# Variants of a nanobody against a gamma-butyrobetaine hydroxylase-like domain

The target is a gamma-butyrobetaine hydroxylase-like N-terminal domain-containing protein from Actinomycetota.

Target sequence: MSPSASERQPDVTDITIERATMELRLEFDDGLSGTIGLTELRLNCPCATCRAARQAGRAPWPTSNSQQTLELTDASLVGAWGLGITWNDGHATGIYPFASLHDWIRLGRPGFTPDSGLGN

Starting nanobody, numbered sequentially along the chain: QVQLQESGGGLVQAGGSLRLSCAASGRISWELVMGWYRQAPGKEREFVATIAGRTRANYADSVKGRFTISRDNAKNTVYLQMNSLKPEDTAVYYCAATNRIRKSGTYPVSDMDYWGQGTQVTVSS

Modelled complex:
């Protein structure tokens, strides 16, 4: 495949945390913008532990018998390519690639499915 | 829904130090970007420092290495430690906040949603 200038990966410009609606708003340099629910982000965390849970047919959250409202406790840029999120259940291993978040907004669905054989 | 209150300003000799505090109240989110801006007489308000999350700080070139921003989430307070003060640091210093993280790390005045009343810093020569 020959790359072209039109195939450059879009980059994030702005990330807004909307606590009232429990959403993350993302804006990209190609003009795409949209929101993803915080619960959907947690359930589709791309880390190995969460992928394993989904592959086994289990939800990755909640992680204990206690009922707790999900909260984002930190969000940080990881290098030039990803968003790291820490949650109030102590989970902090998920790094969400901006390309995956872009696809999620563009397609209206997460990059992982619970029952797929996807690696990573 | 967020209120900001600055303190710690005053008169100091050149070369001296001051520590500004900004207490946030209301519906506070620790992930707010908080920062300091300053306005000298007859000039536009300008960026000084911001902190995003717990540790991601950014500084104006004119203060880098001399000023340190830090945050105490338990007290919903942000601090500006100002060392090696110069007469050109004389200004009213404003605390400000937004719930928006910019990839650039630069937060112009127009991006900030909440503002304090300001505290005067005067650096004598």
């Amino acid at each position: 495949m020959s790359p072209s200038a039109s195939e450059r990966q879009p980059d994030v410009t702005d990330i807004t945390i909307e606590r009232a609606t429990m959403e993350l708003r993302l804006e990209f340099d190609d003009g795409l913008s949209g929101t993803i629910g915080l619960t959907e982000l947690r359930l589709n965390c791309p880390c190995a532990t969460c992928r394993a849970a989904r592959q086994a047919g289990r939800a990755p959250w909640p992680t204990s018998n206690s009922q707790q409202t999900l909260e984002l406790t930190d969000a940080s840029l990881v290098g030039a390519w990803g968003l790291g999120i820490t949650w109030n259940d102590g989970h902090a291993t998920g790094i969400y690639p901006f390309a995956s978040l872009h696809d999620w907004i563009r397609l209206g669905r997460p990059g992982f499915t619970p029952d797929s054989g996807l690696g990573n | 829904q967020v209120q900001l209150q600055e303190s710690g300003g005053g008169l100091v000799q050149a070369g001296g130090s001051l520590r500004l505090s900004c207490a946030a109240s209301g519906r506070i989110s620790w992930e707010l970007v908080m920062g300091w801006y300053r306005q000298a007489p007859g000039k536009e308000r300008e960026f000084v420092a911001t902190i995003a999350g717990r540790t991601r700080a950014n500084y104006a070139d004119s203060v880098k290495g001399r000023f340190t921003i830090s945050r105490d989430n338990a007290k919903n307070t942000v601090y500006l430690q100002m060392n090696s003060l110069k007469p050109e640091d004389t200004a009213v210093y404003y605390c400000a906040a937004t719930n928006r993280i910019r990839k650039s790390g630069t937060y112009p005045v127009s991006d900030m949603d909440y503002w304090g009343q300001g505290t005067q810093v005067t650096v004598s020569s």

Every structure and every effect on binding described here comes from a computational prediction, and none has been measured.

(1) The first candidate carries A52L in CDR2, and predicted affinity rises sharply. The binder's Ala52 has no consistent contact with the target, whereas leucine reaches target Leu77. The longer hydrophobic side chain probably covers a nonpolar surface that alanine leaves exposed. In CDR1, Trp30 and Leu32 also gain contacts with target Arg19 and Asp74, respectively. This candidate becomes the working design.

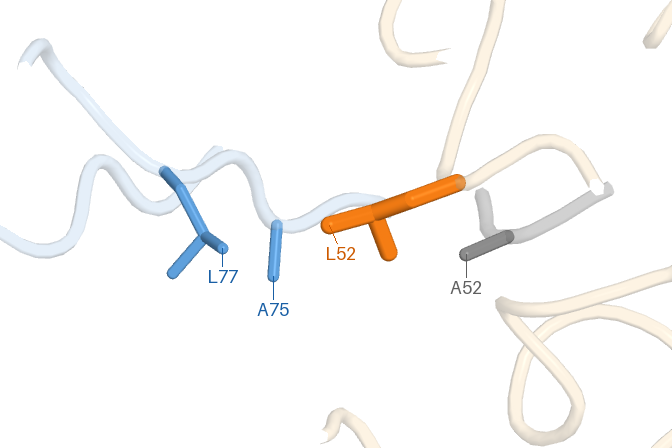
A52L beside target Ala75 and Leu77, with the old side chain in gray, the new one in orange and target residues in blue. Only one of the repeated predictions is pictured each time, with dashes for its possible hydrogen bonds; the text follows the consensus of the predictions, so the two can differ.

(2) With W30P and L32Q in CDR1, the candidate scores below the working design. Binder Trp30 lies against target Ile17, Arg19, Met22 and Leu38, while proline only grazes Arg19 and Thr73. Glutamine gives up the contacts of Leu32 with target Ile17, Asp74 and Ala75. Neighbouring binder residues pick up interactions, apparently too few to replace the lost packing, and neither change is kept.

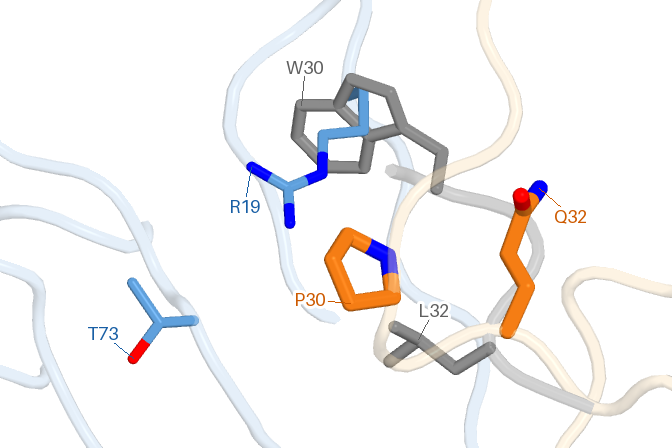
W30P and L32Q near target Arg19 and Thr73, with the old binder superimposed on the new pose.

(3) W30R is combined with R56N, and predicted affinity is higher. Binder Arg30 trades the tryptophan's broad packing for a salt bridge to target Glu71 and a backbone hydrogen bond to target Arg19, despite that residue's nearby positive charge. In CDR2, Asn56 no longer rests against target Leu77 but preserves the hydrogen bond to its backbone. The two contributions cannot be separated, and both changes enter the working design.

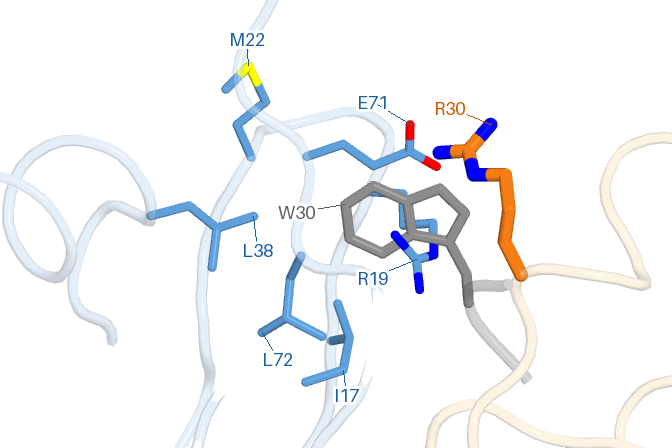
W30R with target Ile17, Arg19, Met22, Leu38, Glu71 and Leu72.

(4) When L32K accompanies G53Y, predicted affinity falls steeply. Binder Leu32 contacts target Ile17, Leu72 and Asp74, but lysine finds no stable partner, suggesting that this partly hydrophobic patch disfavors a charged replacement. Tyr53 in CDR2 adds packing against target Asp74 and Ala75, yet backbone hydrogen bonds to target Arg19 and Ile17 disappear elsewhere. Either change could be responsible, and both are dropped.

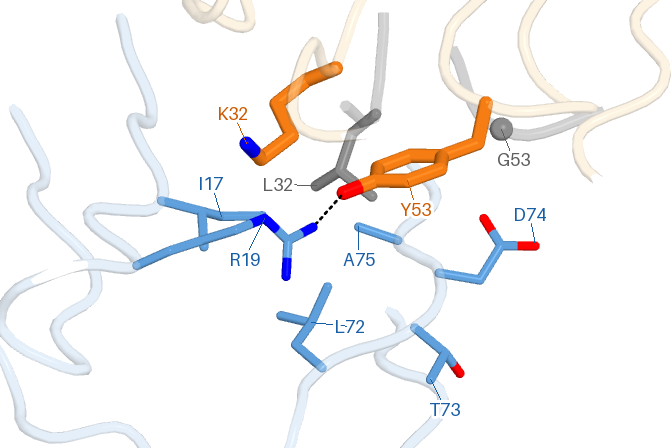
G53Y and L32K with target Ile17, Arg19 and Leu72 through Ala75.

(5) The candidate bearing R30S and N56I scores below the working design. Serine loses the salt bridge to target Glu71 and scarcely reaches target Arg19. Isoleucine has no side-chain donor to maintain the hydrogen bond to the backbone of target Leu77. Both losses plausibly contribute, and the binder retains Arg30 and Asn56.

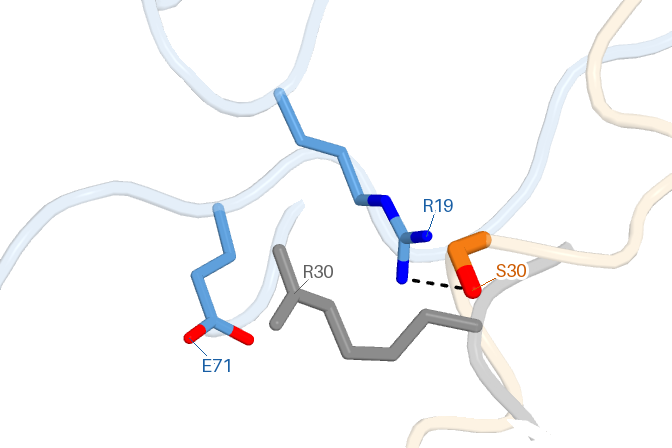
R30S beside target Arg19 and Glu71.

(6) Predicted affinity for N56L with R102Q is lower. Binder Leu56 touches target Leu77 but, like isoleucine, cannot hydrogen-bond to its backbone through the side chain. In CDR3, Gln102 reduces a salt bridge with target Asp14 to a neutral hydrogen bond. Either polar interaction may account for the decline, and the working design stands.

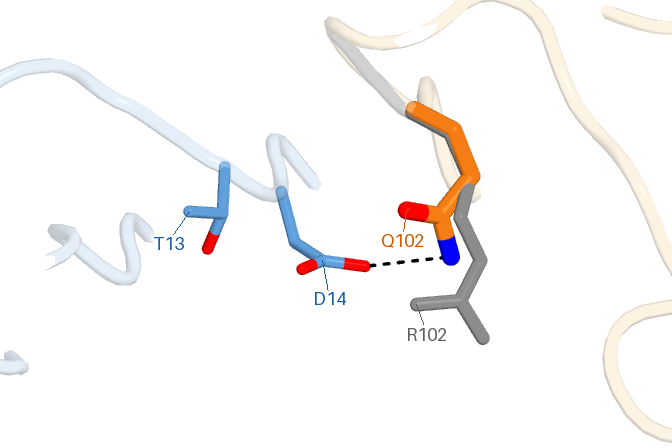
R102Q beside target Thr13 and Asp14.

(7) R30W and L32P are introduced together, and predicted affinity rises. The restored tryptophan gives up the salt bridge to target Glu71 but spreads across target Ile17, Leu72, Thr73 and Asp74, with backbone-mediated hydrogen bonds to Arg19 and Thr73. Binder Pro32 keeps only the contact with target Ile17. Proline may shape the loop or leave room for the indole ring, which would explain why tryptophan is favored here although it was replaced in candidate 3. Both changes are carried forward.

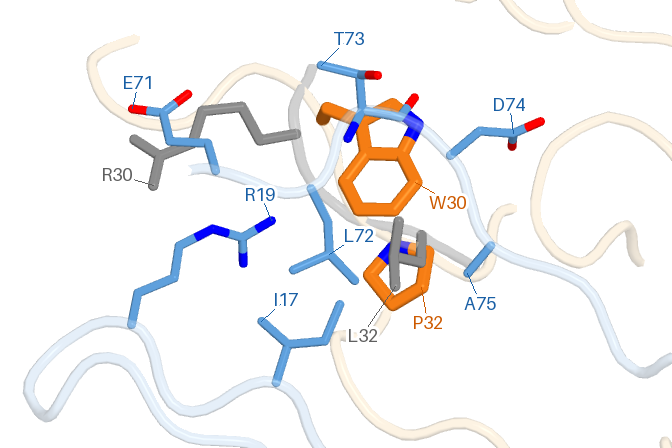
R30W and L32P with target Ile17, Arg19 and Glu71 through Ala75.

(8) Pairing I28D with E31I leaves predicted affinity about the same. Binder Asp28 still lies against target Arg19, though close to the like charge of target Glu71. Ile31 forfeits the binder's salt bridge to Arg19, while binder Asn99 gains a hydrogen bond to that residue, which may compensate. The salt bridge thus seems dispensable in this setting, but the changes are not adopted.

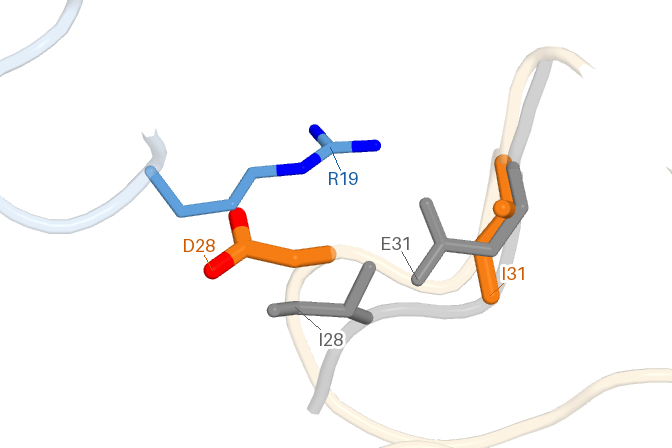
I28D and E31I beside target Arg19.

(9) With I101F and R102L in CDR3, the candidate scores far below the working design. Binder Ile101 ordinarily pairs its backbone with target Ile15 and nestles against Ile15 and Leu77, while Arg102 forms a salt bridge to target Asp14. The altered binder cannot be placed reliably, so there are no new contacts to interpret. Crowding by the aromatic ring and loss of the charge pair are both possible causes, and the candidate is set aside.

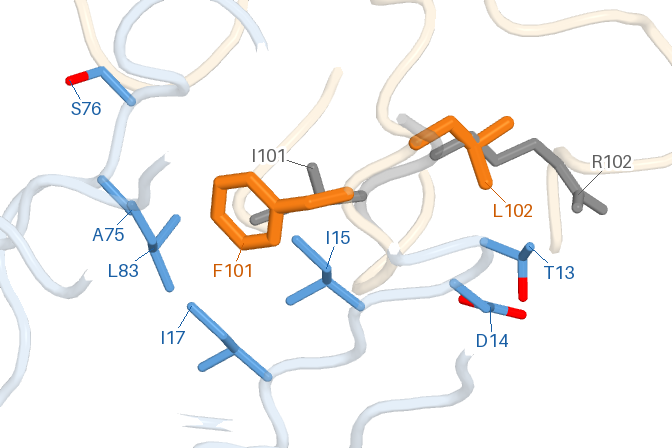
I101F and R102L with target Thr13, Asp14, Ile15, Ile17, Ala75, Ser76 and Leu83.

(10) R102K alone scores level with the working design. Lysine preserves the salt bridge to target Asp14. Together with the glutamine and leucine candidates, this suggests that positive charge matters more here than the particular shape of arginine. The working design keeps Arg102.

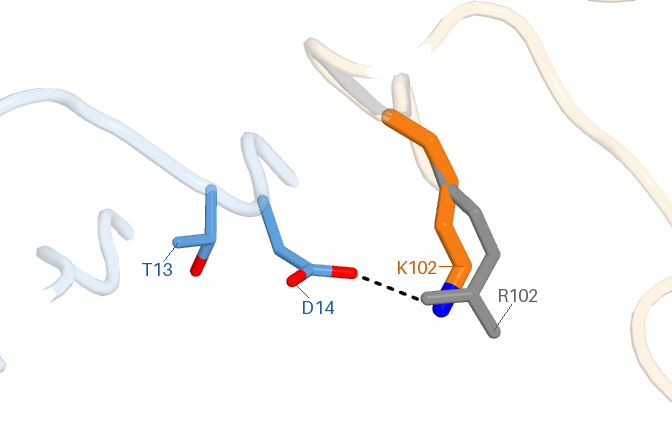
R102K beside target Thr13 and Asp14.

(11) Under R100V and K103V, predicted affinity is much lower. Valine at position 100 removes another salt bridge to target Asp14. Binder Lys103 normally pairs with target Asp11, lies along Val12, Thr13, Ala80 and Phe98, and hydrogen-bonds to the backbones of Thr13 and Ala80. With the valines, the binder adopts a different pose, in which Val103 pairs its backbone with target Ile15. The long basic side chains may therefore fix the register of CDR3, and both are retained.

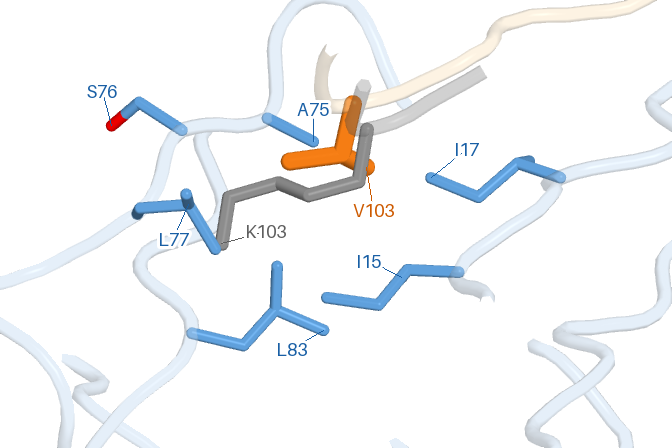
K103V with target Ile15, Ile17, Ala75, Ser76, Leu77 and Leu83, with the old binder superimposed on the new pose.

(12) The same positions receive R100T and K103Y, and predicted affinity falls sharply. Binder Thr100 hydrogen-bonds to target Thr16, and Tyr103 preserves contacts with target Val12, Thr13 and Ala80. However, both positions lose their salt bridges, and the contact with target Phe98 disappears. The pose shifts, and CDR1 and CDR2 lose contacts too. Neutral polar groups seem poor substitutes for this pair of charges, and neither is kept.

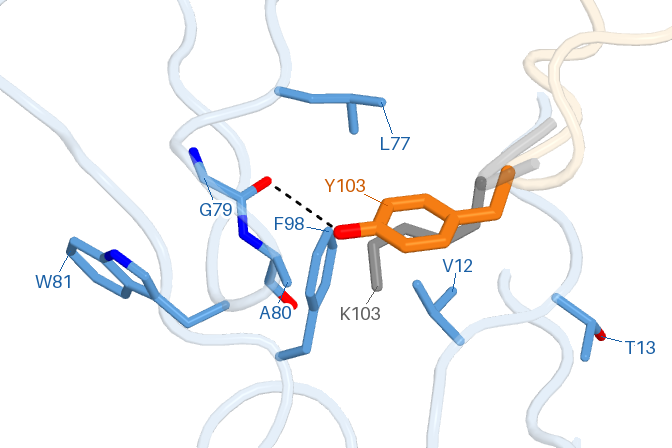
K103Y with target Val12, Thr13, Leu77, Gly79, Ala80, Trp81 and Phe98.

(13) A candidate combining R54H and K103M scores below the working design. Binder His54 still hydrogen-bonds to target Asp74 but lacks the arginine's packing. Methionine mimics the lysine's aliphatic stem, keeping contacts with target Val12, Thr13 and Phe98, but supplies neither the salt bridge to Asp11 nor the hydrogen bond to Ala80. This points to a role for the charged tip, although R54H may share the cost. The working design is unchanged.

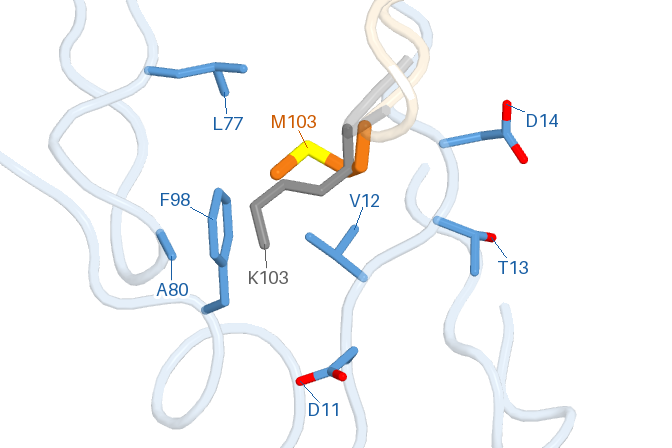
K103M with target Asp11 through Asp14, Leu77, Ala80 and Phe98.

(14) For W30N with E31V, predicted affinity is lower. Binder Asn30 keeps the backbone hydrogen bond to target Arg19, but its packing shrinks to target Thr73 alone. Valine loses the salt bridge to Arg19. Since candidate 8 tolerates the loss of that bridge, the missing indole ring is the likelier cause. Both changes are discarded.

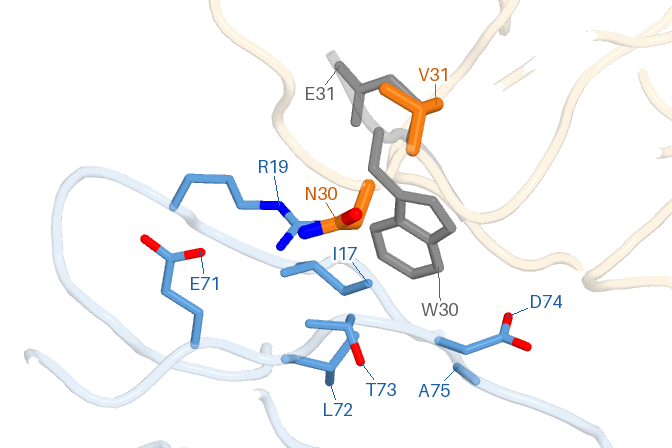
W30N and E31V with target Ile17, Arg19 and Glu71 through Ala75.

(15) I28T and T55S together leave predicted affinity essentially unchanged. Binder Thr28 rests against target Arg19 as isoleucine does, and position 55 only brushes target Ser76 with either side chain. Both sites appear tolerant of these changes, which are not carried forward.

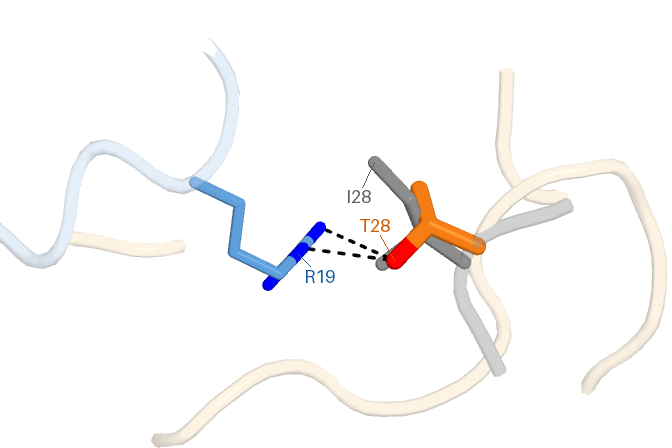
I28T beside target Arg19.

The best design overall is candidate 7, which differs from the start by L32P, A52L and R56N. Its predicted affinity is far higher than that of the starting nanobody, and its interface is modelled with confidence.

Final sequence: QVQLQESGGGLVQAGGSLRLSCAASGRISWEPVMGWYRQAPGKEREFVATILGRTNANYADSVKGRFTISRDNAKNTVYLQMNSLKPEDTAVYYCAATNRIRKSGTYPVSDMDYWGQGTQVTVSS

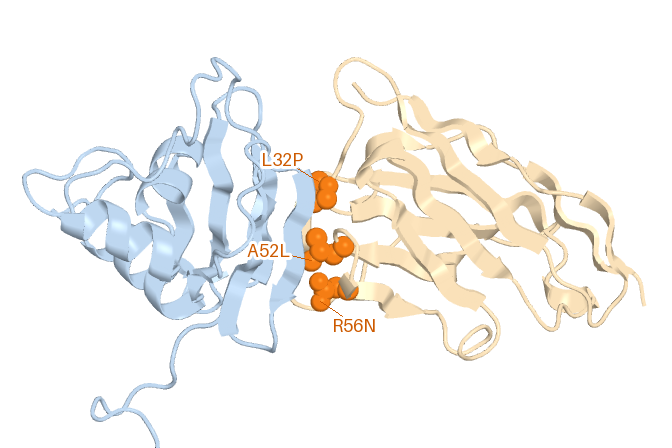
The final complex, with the target in pale blue, the binder in pale orange and the side chains that differ from the start as orange spheres.

The predictions favor a binder whose CDR3 pairs its backbone with the target strand from Thr13 to Ile17, through binder Asn99, Ile101 and Lys103. Basic residues at binder positions 100 and 102 complement target Asp14, and either arginine or lysine serves at 102. Position 103 is best filled by lysine, which combines a long nonpolar stem with a charge for target Asp11.

In CDR2, leucine at 52 against target Leu77 is the one gain attributable to a single change, and position 56 appears to need a hydrogen-bond donor for the backbone of the same residue. In CDR1, the favored combination is Trp30 across target Ile17 and Leu72 to Asp74, with a compact, nonpolar Pro32 alongside. Binder positions 28, 31 and 55 seem more permissive.

Although the evidence comes from paired changes, the predictions argue against neutralizing the CDR3 charges or enlarging Ile101. They likewise disfavor small side chains at binder position 30, polar or charged ones at 32, and purely aliphatic ones at 56.